The target is a TIGR02444 family protein from Aliivibrio, possibly a single domain of it, and the site is a helical surface that mixes hydrophobic and charged side chains. The binder is a nanobody.

Target sequence: MLPSSNIPLNEHQLASITQEAFWCFSLSHYKKDGVKQAALALQDTYFGNVNLALLLIWLNSLNLSFSVSDLPLLEAALHKSDTLLHSYRKLRKQIKSTQDQTLYQEALRFELQIEKQQQSDLITALIRIPLVIKTDNNQISLLTHYCRSLQADALLPALESNQHNNTE

Starting nanobody: QWQLVESGGGLVQAGGSLRLSCTASGFTINDGEMGWYRQTAGNEREWVAFITSGGSTNYADSVKGRFTISRDNAKNTVYLQMNSLKPEDTAVYYCAAQLAFGSPVSWGQGTPVTVSS

Structure prediction before any mutation:
Amino acid sequence: MLPSSNIPLNEHQLASITQEAFWCFSLSHYKKDGVKQAALALQDTYFGNVNLALLLIWLNSLNLSFSVSDLPLLEAALHKSDTLLHSYRKLRKQIKSTQDQTLYQEALRFELQIEKQQQSDLITALIRIPLVIKTDNNQISLLTHYCRSLQADALLPALESNQHNNTE
Amino acid sequence: QWQLVESGGGLVQAGGSLRLSCTASGFTINDGEMGWYRQTAGNEREWVAFITSGGSTNYADSVKGRFTISRDNAKNTVYLQMNSLKPEDTAVYYCAAQLAFGSPVSWGQGTPVTVSS
């Protein structure tokens, strides 16, 4: 037993890897200046997944990472829910045109449940991937790798929202 | 029809306290994230606080330590306790139901709060 080459997460880090914590982070981060617009562009222009991007931002904020070769496992975890969400958004737009506000609000509530299911599916896949504690700040972030694979590098500063809370 | 009704706003001196209430009808708040936003004239609504269905809370930096959000699922009601109020807290306060990445599913009509110096 030589734990020096295989350092586990500390108990605080491990306890914070939950769907509820991920959702709480996501709501808070999405309110930061520019993040909403960048996330919509990622989704609509570059065909990326906003929940996956938020997961990678969240892990970076926790000083956690994993091998870039494991990104496809997370993308695969989203495949069914992405198909359902795409079809569901078309239905929701049809419901909006009926001008039945109660039905439309229920449709939006259901769409939100699909979003939360995507996050739950990501957490389930993530716990099967070897997580590591980042030790090198010069390492290219997983979010950067993801955005580069979509040719969406221009979105990185806004998605990260990484300088507004610094003392200036 | 989904409705949110805020109450408890008003005029208060700087350093004072107010408690806002938001009661939902037509749906239950139990499974959703609830929040408070505020808006001053000529500006966009800014987020103030949210509380998850599991009870976890989060606050904008400008109100941390002064404001407390809570929920009473049995009364279908969300509260915002606002202490140590400052003139810059003057705004119309809105309750929001079922927070999402974009707009919440439902908004209240708002309750005005004025903090005089």

Every structure and outcome here is computed, and none rests on a binding measurement. Numbering runs sequentially along each chain and follows no antibody scheme.

The target offers nonpolar surface at W23, L27, Y30 and L108, and charges at E20, K31, K36, R109 and K116. The nanobody meets it with all three CDR loops and with framework residues W2 and W47. Each step makes one or more swaps in the template, the best design so far.

Step 1 is G102->F, at a CDR3 glycine that only grazes target Y30 and K36. The variant is predicted to bind far worse. It has no reliable pose, so the cause can only be inferred: a phenyl ring may not fit, or the loop may need glycine's backbone freedom.

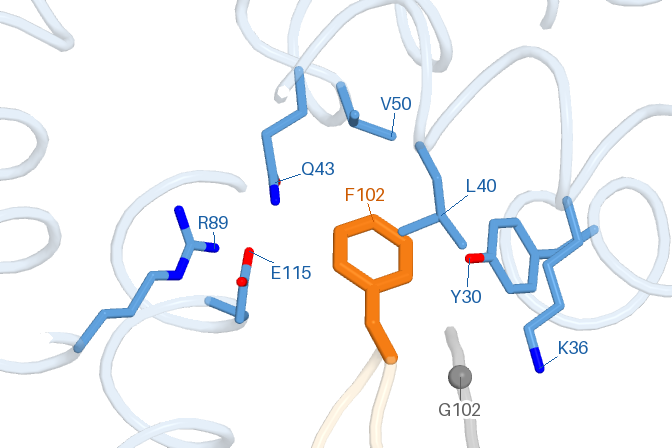
G102->F, with the old residue in gray, the new in orange, and target residues including Y30 and K36 in blue. In every panel, a dashed line is a polar contact in that particular model; some don't hold up in repeat predictions, and the text doesn't count them.

Step 2 combines E33->Q + G54->E. In CDR1, E33 forms a salt bridge with target K116, hydrogen-bonds to W23 and rests against W23 and L27, while G54 in CDR2 brushes target E20. Predicted affinity falls sharply, and no dependable pose emerges. Neutralizing the salt bridge or placing an acid beside target E20 could each be responsible.

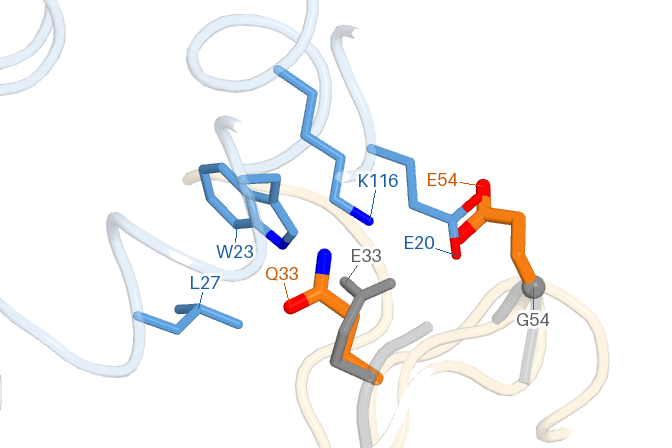
E33->Q + G54->E, overlaid on the earlier pose, with target E20, W23, L27 and K116.

Step 3, S56->D, replaces a CDR2 serine that hydrogen-bonds to target E20. The modelled interface deteriorates badly, leaving the nanobody's placement uncertain. A hydroxyl can donate a hydrogen bond to glutamate, whereas a second carboxylate probably repels it.

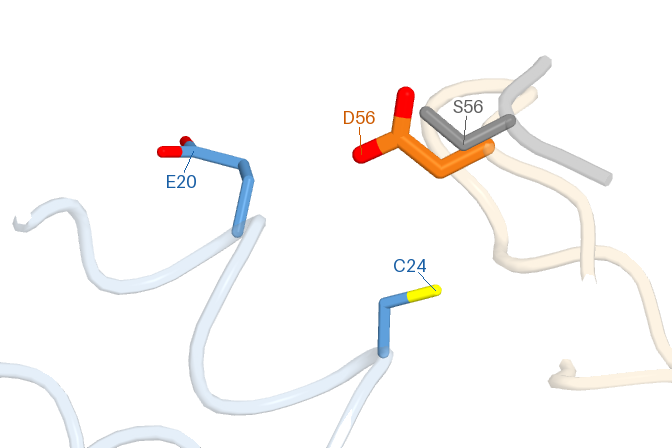
S56->D beside target E20 and C24.

Step 4 makes two CDR3 swaps, F101->A + V105->I. F101 lies against target W23, S26, Y30 and L54, and V105 against target Q105 and L108. The pair comes out far behind in the prediction, without a trustworthy pose. Stripping a large side chain from a hydrophobic patch is a plausible cause, though the isoleucine may contribute.

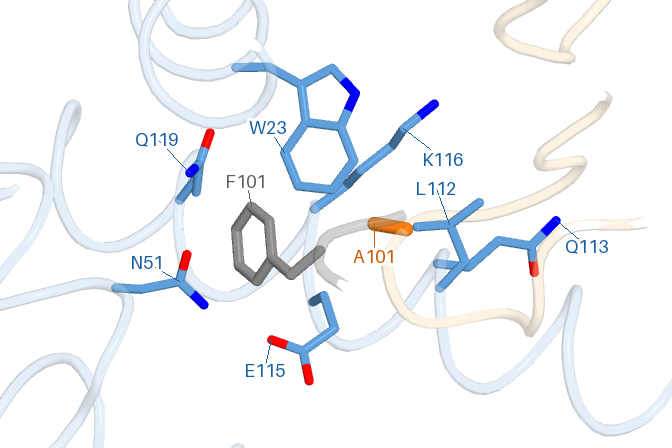
F101->A, overlaid on the earlier pose, with target residues including W23, L112 and K116.

Step 5 is T52->M in CDR2, where threonine hydrogen-bonds to target E20 and touches C24. The swap is predicted to be very harmful. No convincing complex remains to inspect, but methionine lacks the hydroxyl and may be too long for the space.

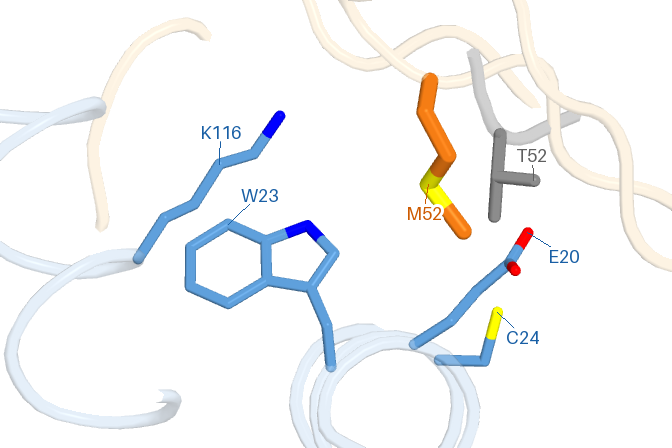
T52->M with target E20, W23, C24 and K116.

Step 6, A100->G, trims a CDR3 alanine in light contact with target L27 and L112. The modelled interface improves, and this variant becomes the template. Glycine itself only skims target W23, L27 and L112, but other binder residues gain contacts: T52 with target W23, S53 with target K116 through a hydrogen bond, and L99 with target L108, which binder V105 releases. Removing the methyl group may let the loop settle differently.

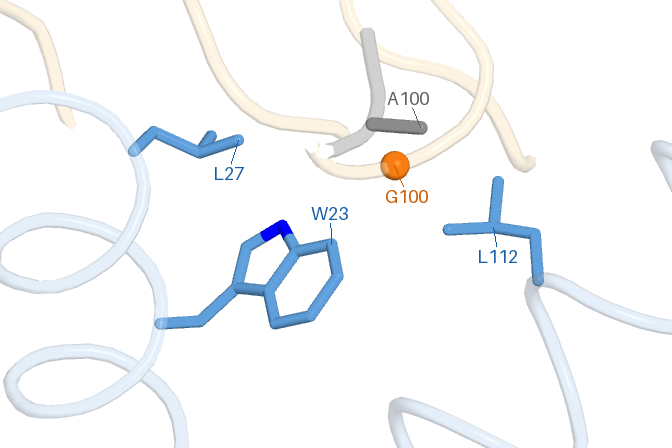
A100->G with target W23, L27 and L112.

Step 7 is E33->I, at the glutamate that pairs with target K116 and contacts W23 and L27. This design is predicted to bind much worse and finds no reliable pose. Isoleucine can supply neither the salt bridge nor the hydrogen bond, which suggests that nonpolar contact alone is insufficient here.

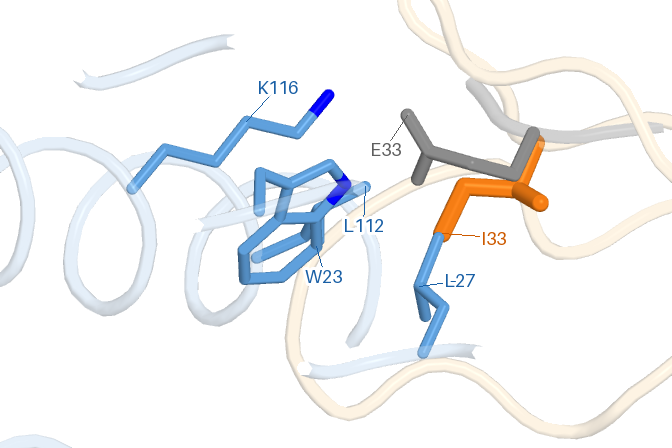
E33->I, overlaid on the earlier pose, with target W23, L27, L112 and K116.

Step 8 is S56->I. In the template, this serine hydrogen-bonds to target E20 through both side chain and backbone, and sits against E20 and C24. Predicted affinity drops steeply. Isoleucine still touches both residues but loses the hydrogen bonds. Elsewhere, binder Q98 and S103 gain bonds to target K31 and K36, while binder T52 and F101 part from target W23 and L27, respectively. Together with step 3, this suggests that position 56 needs a small, neutral hydrogen-bond donor.

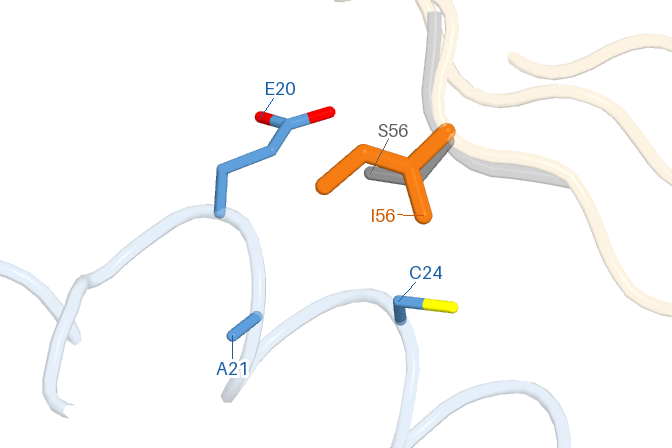
S56->I with target E20, A21 and C24.

Step 9, V105->L, lengthens a residue that makes a backbone hydrogen bond with target Q105. The variant comes out behind in the prediction. Leucine reaches target L108 and R109, and binder Q98 also meets R109, but the backbone bond disappears along with the contacts gained in step 6. The longer side chain may displace binder L99 from target L108.

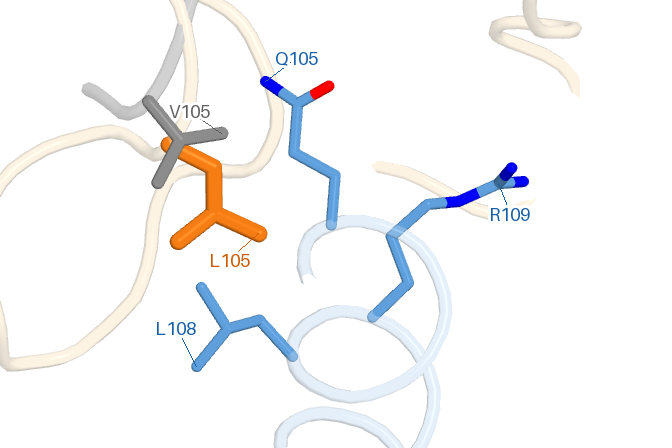
Binder V105->L with target Q105, L108 and R109.

Step 10 is G54->A, at the glycine that brushes target E20. Predicted affinity is essentially unchanged, and the template keeps glycine. Alanine rests against E20 and binder Q98 bonds to target K31, while binder T52 leaves target C24 and binder S56 loses its backbone bond to target E20. The gains and losses may cancel.

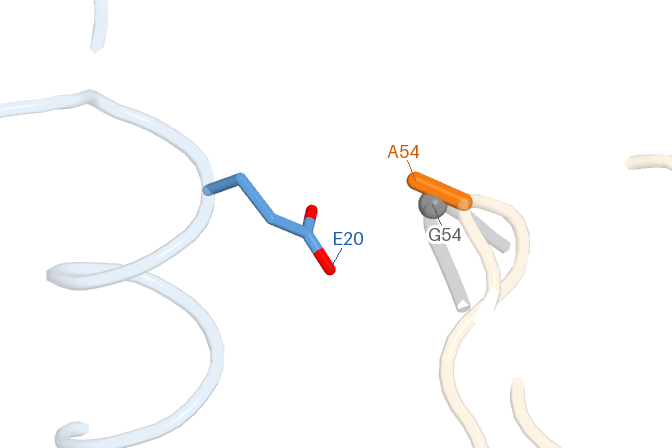
G54->A beside target E20.

Step 11, S103->R, alters a CDR3 serine just within reach of target K36. The modelled interface deteriorates severely, and no pose can be trusted. A long, positive side chain near a lysine may cause repulsion, crowding or both.

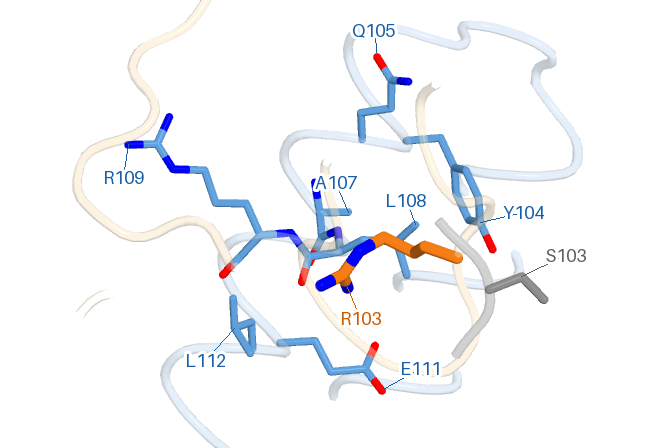
S103->R, overlaid on the earlier pose, with target residues including Q105, L108 and R109.

Step 12 is S53->G, at a CDR2 serine hydrogen-bonded to target K116. The swap is predicted to be harmless but brings no advantage, so it is not kept. Glycine makes no lasting contact, while binder Q98 gains a bond to target K31. The serine's bond appears dispensable, perhaps because binder E33 already engages the same lysine.

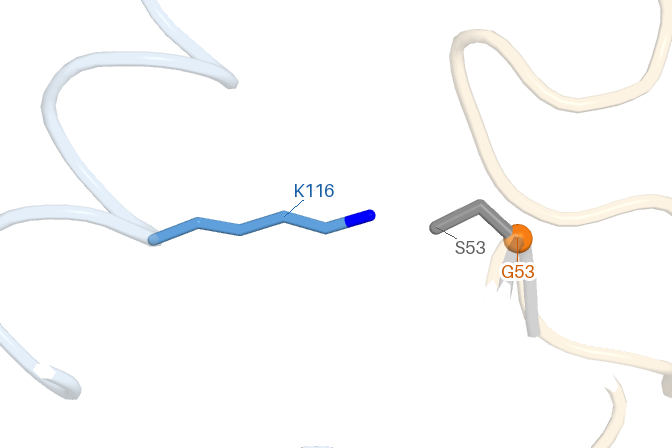
S53->G beside target K116.

Step 13 combines E33->D + F101->L. E33 contacts target W23, L27 and K116, and F101 now covers target W23, S26, L27, Y30 and L54. Predicted affinity rises, and both swaps enter the template. Aspartate keeps the salt bridge, the hydrogen bond to W23 and the contact with L27, and leucine retains the ring's partners except L54. Binder W2 and S103 gain hydrogen bonds to target Q105 and K36. Smaller side chains of similar chemistry may fit more comfortably, but neither swap can be credited alone.

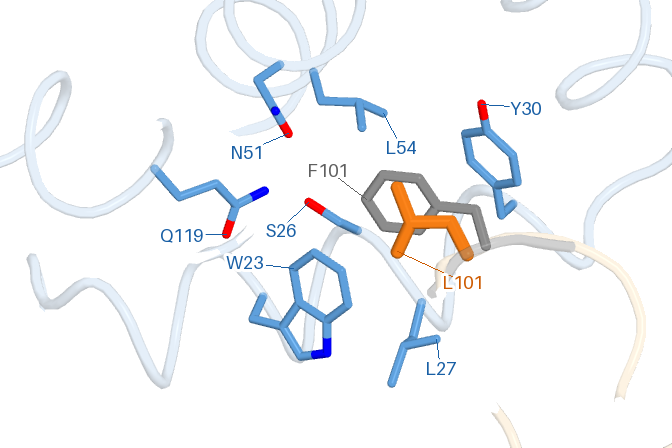
F101->L with target residues including W23, S26, L27, Y30 and L54.

Step 14 is L99->S + L101->N. In CDR3, L99 leans on target L108 and R109, and L101 on target W23, S26, L27 and Y30. The pair is predicted to be strongly harmful and yields no credible pose. Small polar side chains probably cover these largely nonpolar patches poorly, although the two effects cannot be separated.

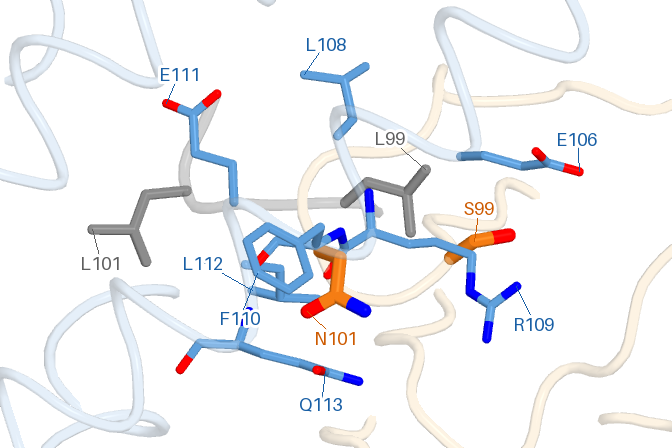
L99->S + L101->N, overlaid on the earlier pose, with target residues including L108, R109 and L112.

Step 15, N58->G, removes a CDR2 side chain that hydrogen-bonds to target S28. The variant is predicted to bind better and becomes the template. Glycine has no persistent target contact, and binder W2 loses its hydrogen bond to target Q105, so the contacts do not explain the gain.

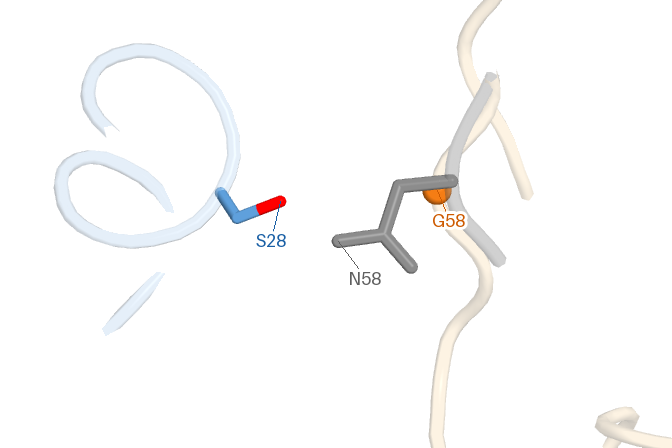
N58->G beside target S28.

The best design overall carries E33->D + N58->G + A100->G + F101->L. It is predicted to bind far better than the starting nanobody, and its interface is modelled with confidence.

Final nanobody: QWQLVESGGGLVQAGGSLRLSCTASGFTINDGDMGWYRQTAGNEREWVAFITSGGSTGYADSVKGRFTISRDNAKNTVYLQMNSLKPEDTAVYYCAAQLGLGSPVSWGQGTPVTVSS

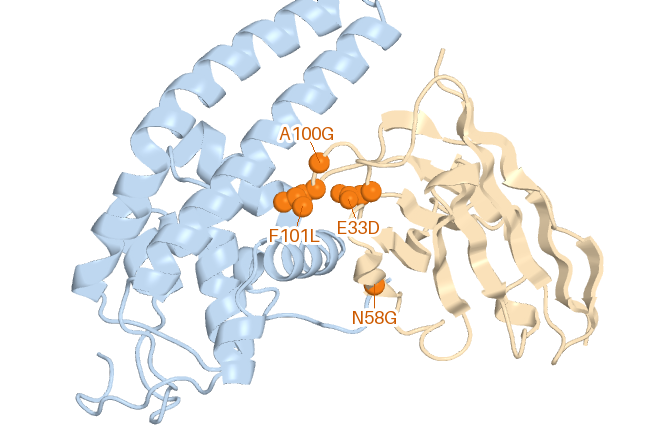
The whole final complex, with the target in pale blue, the binder in pale orange and the side chains that differ from the start as orange spheres.

Against this target, the predictions favor an acid at binder position 33, facing target K116 and W23, and small hydroxyl side chains at 52 and 56, bonded to target E20. They also appear to favor hydrophobic residues at binder 99 and 101, covering the target patches around L108 and around W23, L27 and Y30. Leucine serves at both, though the evidence comes from paired swaps. Glycine is preferred at binder 58, 100 and 102, and valine over leucine at 105. Binder W2, Y37, W47 and F50 complete the modelled interface, with no alternatives tested, while 53 and 54 tolerate small changes.

The predictions argue against an acid or a bulky hydrophobic residue in place of the hydroxyls that meet target E20, against losing the charge at binder 33, and against large side chains at binder 102 and 103, near target K36.